The starting design is a 115-residue nanobody modeled against a bacterial tRNA-specific adenosine deaminase. All structures and binding effects here are computed estimates that await experimental confirmation.

Target sequence: MRSDFDEKFMRHALSLADKAESLGEIPVGAVLVDSEGNILGEGWNFSITENDPTAHAEIVALRNAAKKVQNYRLLNTTLYVTLEPCTMCAGAILHSRIQRLVFGASDYKTGAVGSRFHFLMIIK

Starting nanobody: QVQLQESGGGLVQPGGSLRLSCAASGSTFSDYPMGWYRQPPGKQREWVATIRKDGGTNYADSVKGRFAISRDNAKNTVYLQMNDLKPEDTAVYYCNAVTMYSDSWGQGTQVTVSS

A model of the two together, with the target as the first chain:
């Protein structure tokens, strides 16, 4: 069922957040999954390690998935992320054309997706 | 492509010591985080220790104070010094190298702590 699917992959994203924490990064993880349940791309926060202010878990997951499928358009996919995406990541999510975004609900100050949720979560 | 090879495992008595090595070949990844994981018999693989790009280290609570991770960038090698070994430290130990695009794993080396 969809809720079992979402729970499974959010737990996977949490394991990636744990990896980020072990690296001394902010503990955020993300995973992009196709409609059949195949993982297309994984990401964890890497900003400190790479000195790259854009290397958020969401961005890393989208980049890895796009390279794997050799297409920046990631249609019919769901992105799971452990924290509500910031404005930068929300923009990247829009450009990637994913179908669905599922995130943890704990970021009230830096999350832009809530105010733009209608636009970013319009699932086709 | 990065390849990792662990060595130094073996059979040791409780209270003993072992030093694991992980040699890296391929790309120059000595500037990336390196880690050790272990898989005890019948259990899931668990994190043990990480050495970050800046040289800082992190340890799982179960090994803190007994294990020390270090790296020698000239030799492209990461070490895990394991002291005061206990039977619960018995596991296959895996070396891990993490990049933004993927992570890489070695084949593992067996550590057995038994009288």
């Amino acid at each position: 069922m969809r809720s079992d699917f979402d729970e499974k992959f959010m737990r996977h994203a949490l394991s990636l957040a744990d990896k980020a924490e072990s690296l001394g990064e902010i503990p955020v993880g993300a995973v992009l999954v196709d409609s059949e349940g195949n993982i297309l791309g994984e990401g964890w926060n890497f900003s400190i390690t790479e000195n790259d202010p854009t290397a958020h878990a969401e961005i890393v997951a989208l980049r890895n998935a796009a390279k794997k499928v050799q297409n920046y358009r990631l249609l019919n996919t769901t992105l799971y992320v452990t924290l509500e995406p910031c404005t930068m990541c929300a923009g990247a999510i829009l450009h990637s054309r994913i179908q669905r975004l599922v995130f943890g609900a704990s970021d009230y100050k830096t999350g832009a997706v809530g105010s733009r949720f209608h636009f970013l979560m319009i699932i086709k | 492509q990065v390849q990792l090879q662990e060595s130094g495992g073996g059979l040791v008595q409780p209270g003993g010591s072992l030093r694991l090595s992980c040699a890296a070949s391929g790309s120059t990844f000595s500037d990336y985080p390196m880690g050790w994981y272990r898989q005890p018999p019948g259990k899931q693989r668990e994190w043990v220790a990480t050495i970050r790009k800046d040289g800082g280290t992190n340890y799982a609570d179960s090994v803190k104070g007994r294990f020390a991770i270090s790296r020698d960038n000239a030799k492209n090698t990461v070490y895990l010094q394991m002291n005061d070994l206990k039977p619960e430290d018995t596991a296959v130990y895996y070396c891990n190298a993490v990049t933004m695009y993927s992570d890489s794993w070695g084949q593992g080396t067996q550590v057995t702590v038994s009288s």

Numbering is sequential along each chain and follows no antibody scheme. The nanobody gathers around a target helix carrying Lys19, Ser22 and Leu23. Its Trp47 and Thr50 rest on Ser22, while Pro33, Thr50 and Arg52 lie against Leu23, and Lys53 hydrogen-bonds to the backbone of target Thr49. In CDR3, Val98 and Met100 cover a hydrophobic patch formed by the target's Leu23, Trp44, Phe46 and Val60. Tyr101 leans on target Lys67, and Asp103 forms a salt bridge with target Lys19. Each mutant is built on the best design so far, called the parent sequence.

For R52Y, the predicted binding verdict is unfavorable. Arg52 in CDR2 lies against target Leu23, and the tyrosine mutant cannot be placed reliably. A rigid ring may fit these surroundings less easily than a flexible arginine.

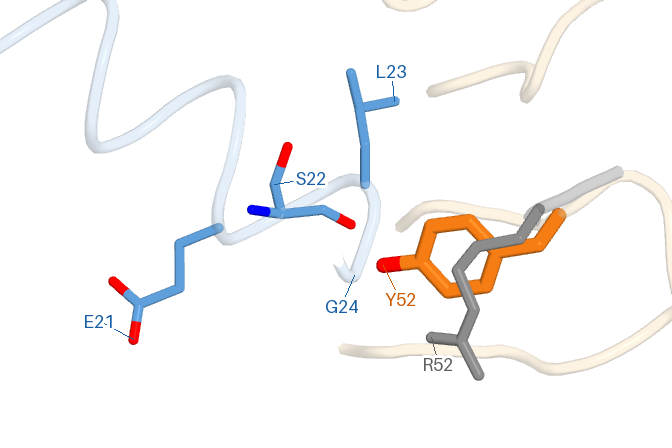
R52Y laid onto the parent's pose near target Ser22 and Leu23, with the old side chain gray, the new one orange and target residues blue. Dashes in these pictures mark polar contacts in a single prediction; the description keeps to bonds found in a majority of the models.

In the T50I mutant, predicted binding is weaker than in the parent sequence. Thr50 in CDR2 contacts target Leu23 and hydrogen-bonds to the backbone of Ser22. Isoleucine keeps the branched shape but lacks the hydroxyl, which may explain why no dependable pose emerges.

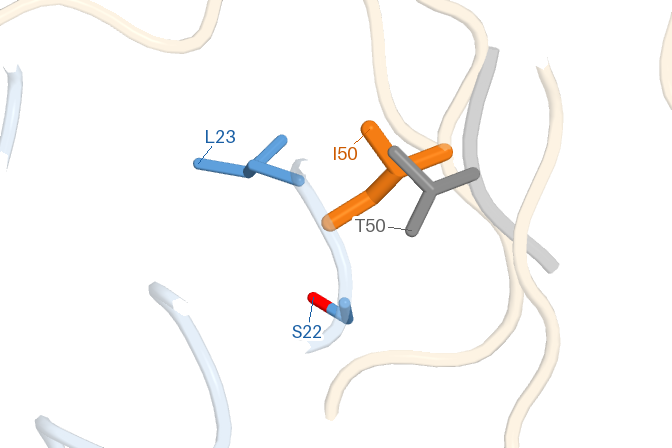
T50I beside target Ser22 and Leu23.

Predicted binding after V98Y and Y101F is on par with that of the parent sequence. Tyr98 keeps valine's contacts with target Leu23 and Trp44, gives up Phe46, reaches Lys19 and hydrogen-bonds to Ser22. Phe101 only grazes target Asn64 and Lys67, whereas tyrosine rests on the lysine. Gains and losses may cancel, and neither mutation is kept.

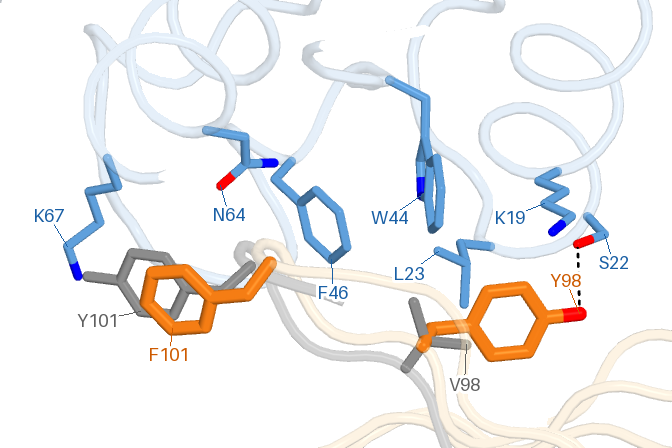
V98Y and Y101F among target Lys19, Ser22, Leu23, Trp44, Phe46 and Lys67.

Modeling suggests that with T50N and R52Y the nanobody loses affinity. Both CDR2 residues that meet target Leu23 are replaced, and the binding mode becomes uncertain. Asparagine can still form hydrogen bonds, but adding it does not rescue Tyr52 here.

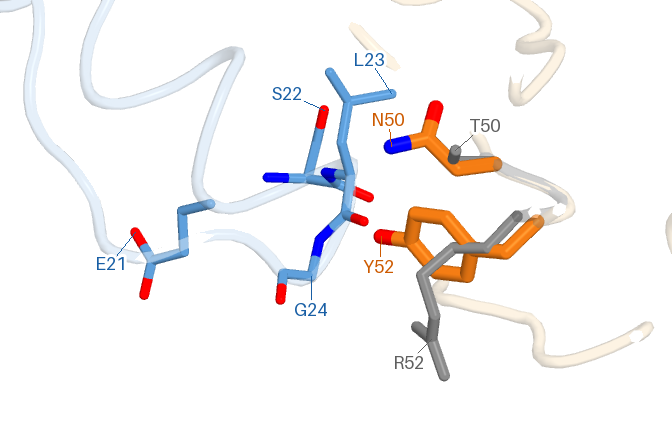
T50N and R52Y laid onto the parent's pose near target Ser22 and Leu23.

For binding, D103S is predicted to be detrimental. Serine is short and uncharged, so it cannot replace the salt bridge from Asp103 to target Lys19. The mutant finds no settled pose, suggesting that this charge pair helps anchor CDR3.

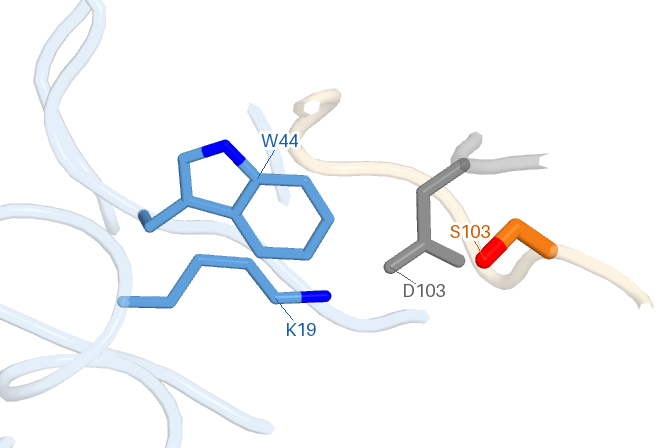
D103S laid onto the parent's pose beside target Lys19 and Trp44.

With Y32F and R52Y engineered in, the nanobody is expected to be a looser partner. Tyr32 in CDR1 only brushes target Glu50, and removing its hydroxyl does not restore a reliable pose. Since R52Y fares poorly alone, this says little about Phe32.

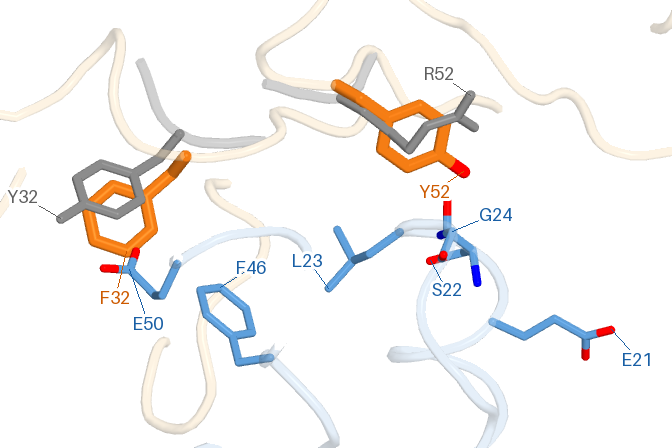
Y32F and R52Y laid onto the parent's pose near target Leu23, Phe46 and Glu50.

For Y101T, the computed verdict is neutral. Threonine removes the ring that lies on target Lys67, hinting that this contact is dispensable. The mutant's placement is uncertain, however, so the evidence is weak and Tyr101 stays.

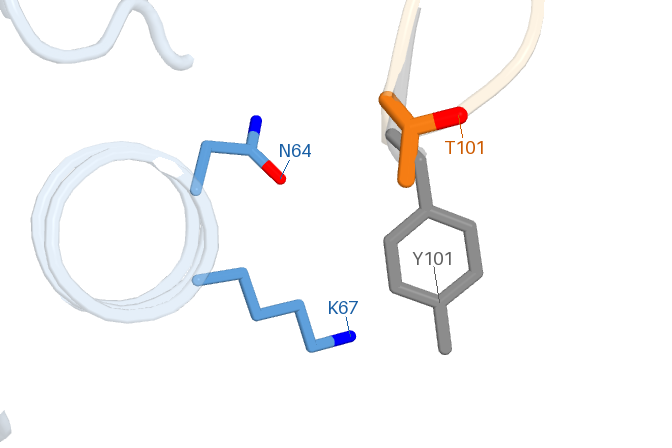
Y101T near target Asn64 and Lys67.

In the Y32R and V98L mutant, modeled binding is weaker than in the parent sequence. Arginine could in principle pair with target Glu50, and leucine preserves the hydrophobic character facing Leu23, Trp44 and Phe46. Yet no trustworthy pose results, and the contacts do not reveal which mutation is responsible.

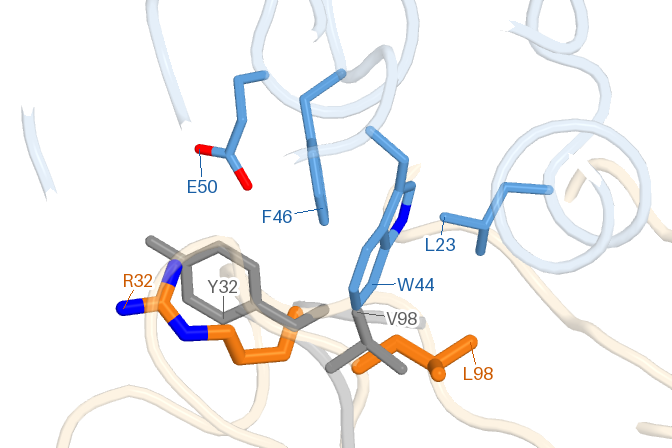
Y32R and V98L near target Leu23, Trp44, Phe46 and Glu50.

Predicted binding after P33A, T50N and R52Y is far better than that of the parent sequence. Pro33 in CDR1 lies against target Leu23 and Thr49, whereas Ala33 only skims Thr49. Tyr52 now packs against target Ile48 and Thr49 and hydrogen-bonds to the Leu23 backbone. Asn50 keeps contact with Leu23 but loses threonine's bond to Ser22.

The surrounding interface shifts too. The nanobody's Tyr37 and Trp47 gain hydrogen bonds to target Ser22, and its Asn96 gains one to Lys19. Its Lys53 leaves Thr49 and pairs with Glu50, while Asn58 releases Ser22. T50N and R52Y without P33A are unfavorable, so alanine makes the difference in this combination, perhaps by giving the tyrosine room or loosening CDR1. P33A alone is untested. All three mutations enter the parent sequence.

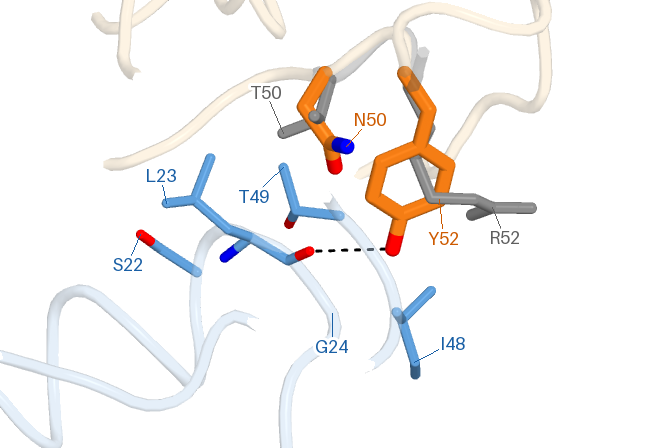
T50N and R52Y near target Leu23, Ile48 and Thr49, with the earlier nanobody laid onto the mutant's pose.

Modeling suggests that with Y101F and D103S the nanobody loses much of its affinity. In the updated parent sequence, Tyr101 hydrogen-bonds to target Lys67, and Asp103 pairs with Lys19 while touching Trp44. The mutations remove the polar groups facing both lysines, and no clear pose remains. This agrees with D103S alone, although Phe101 may contribute.

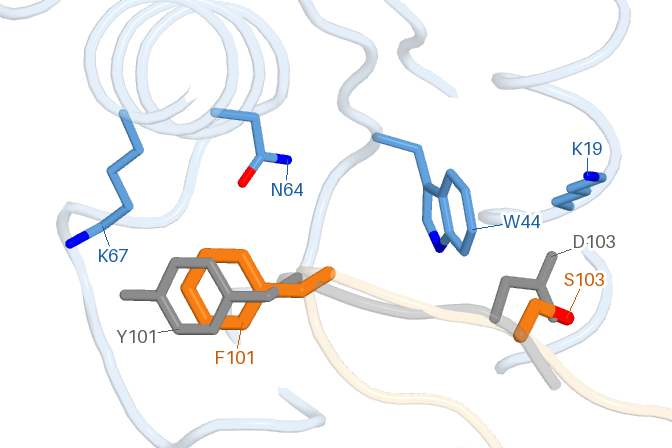
Y101F and D103S near target Lys19, Trp44, Asn64 and Lys67.

For binding, N50T, M100P and D103N together are predicted to be highly detrimental. Met100 covers target Phe46, Glu50 and Val60, and its backbone hydrogen-bonds to Asn64. Proline constrains that backbone and lacks an amide hydrogen. Meanwhile, Asn103 drops the charge facing target Lys19, and Thr50 alters the contact with Leu23. Any of these could account for the unresolved pose.

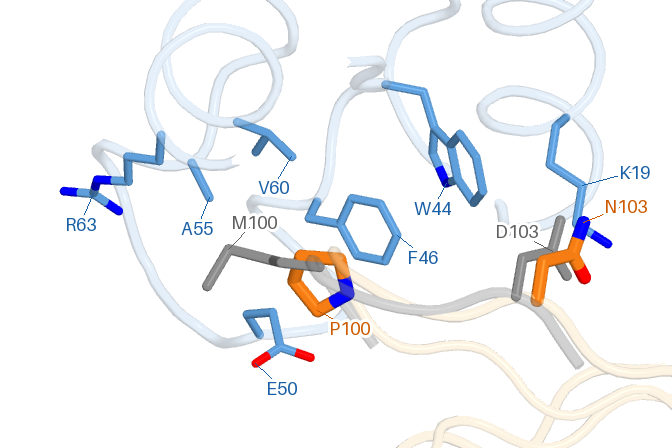
M100P and D103N near target Lys19, Trp44, Phe46, Glu50 and Val60.

With N50D engineered in, the nanobody is expected to be a much looser partner, and it cannot be placed with confidence. Aspartate is about the size of asparagine but is charged and cannot donate a side-chain hydrogen bond. Pressing that charge against target Leu23 and nearby backbone carbonyls is probably costly.

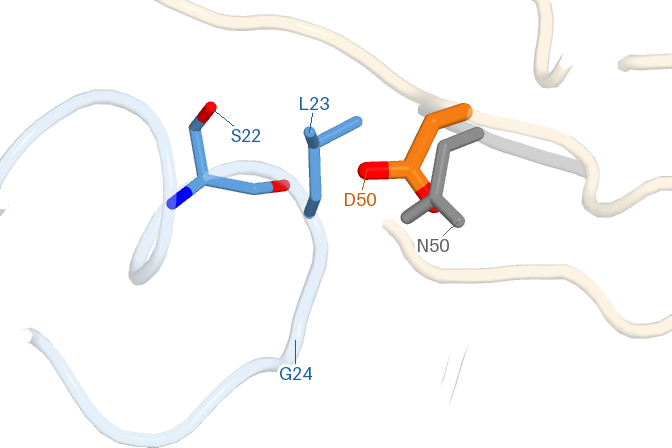
N50D beside target Ser22, Leu23 and Gly24.

For M100V, the predicted verdict is neutral. Valine keeps methionine's contacts with target Phe46, Glu50 and Val60, along with the backbone hydrogen bond to Asn64. A smaller hydrophobic side chain seems sufficient, but with no gain, Met100 stays.

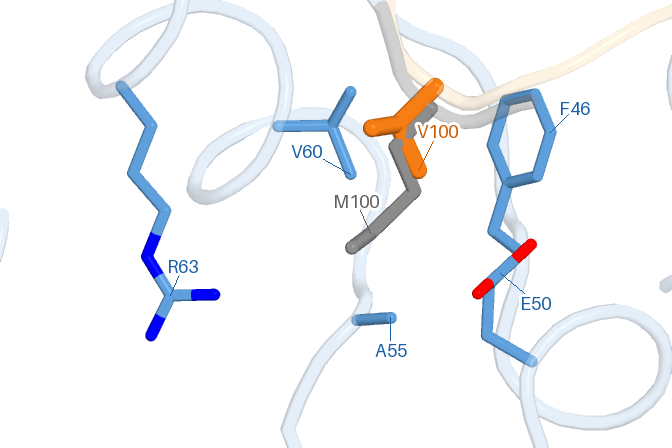
M100V against target Phe46, Glu50 and Val60.

In the K53L, Y101E and D103R mutant, computed binding is far weaker than in the parent sequence, with no credible pose. Leu53 cannot form a salt bridge with target Glu50, and Arg103 brings a positive charge toward Lys19. Glu101 might pair with target Lys67 in place of tyrosine, but any benefit is hidden in this combination.

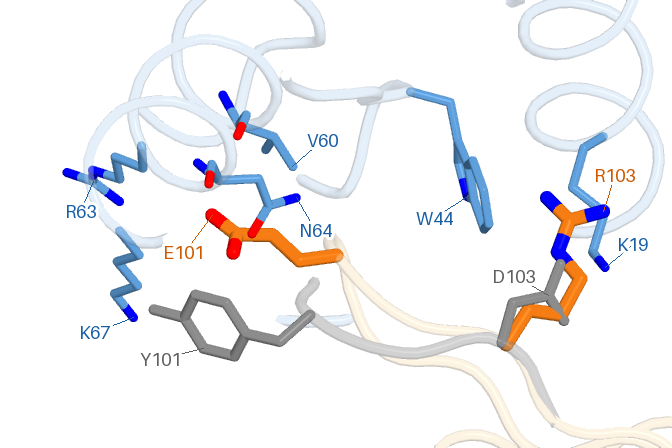
Y101E and D103R laid onto the parent's pose near target Lys19, Trp44, Asn64 and Lys67.

Predicted binding after V98Y and Y101H is better than that of the parent sequence. Val98 by now contacts only target Trp44, whereas Tyr98 lies against Leu23 and Phe46. His101 exchanges tyrosine's hold on target Lys67 for a hydrogen bond to Asn64. The nanobody's Asn50 gains a bond to the Leu23 backbone, while Tyr37, Trp47 and Asn96 lose theirs to the target.

Fuller coverage of the hydrophobic patch may outweigh those losses. However, V98Y with Y101F is neutral on the starting design, so the gain could depend on histidine or on the remodeled CDR1 and CDR2. Both mutations are carried forward.

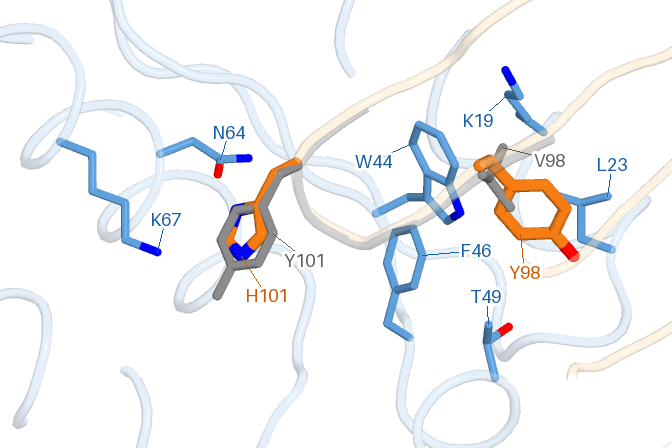
V98Y and Y101H among target Leu23, Trp44, Phe46, Asn64 and Lys67.

Modeling suggests that with D103E the nanobody gains affinity. Glutamate preserves aspartate's salt bridge with target Lys19. Its extra methylene may allow a more relaxed geometry, though the contact itself does not explain the gain. The mutation is kept.

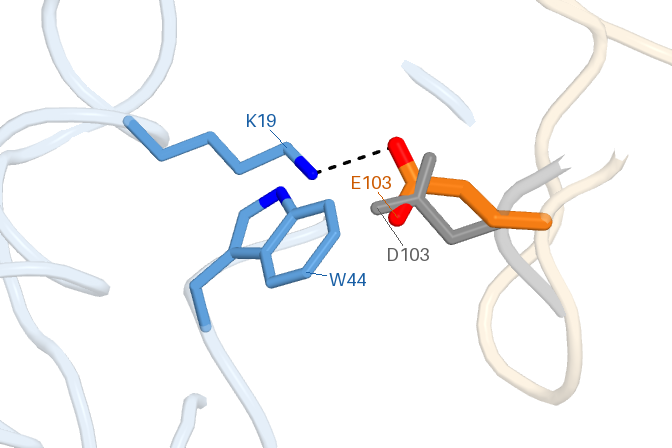
D103E beside target Lys19 and Trp44.

The best design combines P33A, T50N, R52Y, V98Y, Y101H and D103E. It is predicted to bind far better than the starting nanobody, with moderate confidence in the modeled interface.

Final nanobody: QVQLQESGGGLVQPGGSLRLSCAASGSTFSDYAMGWYRQPPGKQREWVANIYKDGGTNYADSVKGRFAISRDNAKNTVYLQMNDLKPEDTAVYYCNAYTMHSESWGQGTQVTVSS

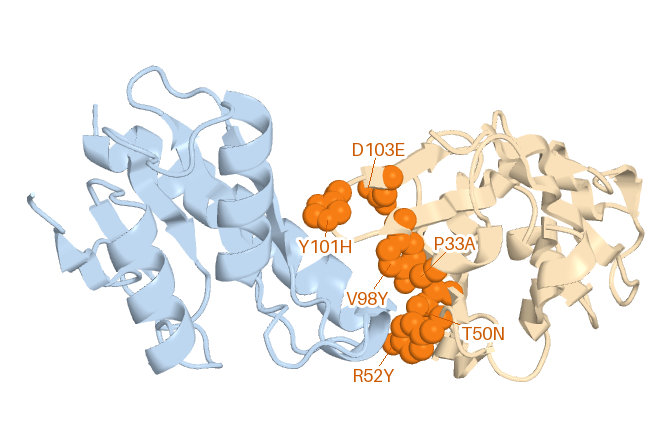
The final complex, with the target pale blue, the nanobody pale orange and side chains that differ from the start shown as orange spheres.

The predictions favor a binder that surrounds target Leu23, packing against its side chain and hydrogen-bonding to its backbone. Neutral, polar Asn50 and aromatic Tyr52 do this, but are favored only in the company of Ala33, so the three are best kept together. In the final model, the nanobody's Asn58 also bonds to that backbone, and Trp47 rests on target Ser22.

The hydrophobic surface around target Phe46 and Val60 suits Tyr98 together with methionine or valine at position 100, whose backbone should remain free to bond with Asn64. At the edges, the models favor an acid at 103 for target Lys19, preferably glutamate. They also retain Lys53 opposite target Glu50, and His101, which in the final design hydrogen-bonds to Asn64 and Lys67.

The clearest things to avoid are a negative charge at position 50, loss of the acid at 103, and Tyr52 while Pro33 remains. Isoleucine at 50 is disfavored in the starting design. Proline at 100 and leucine at 53 are also suspect, though each is tested only alongside other mutations.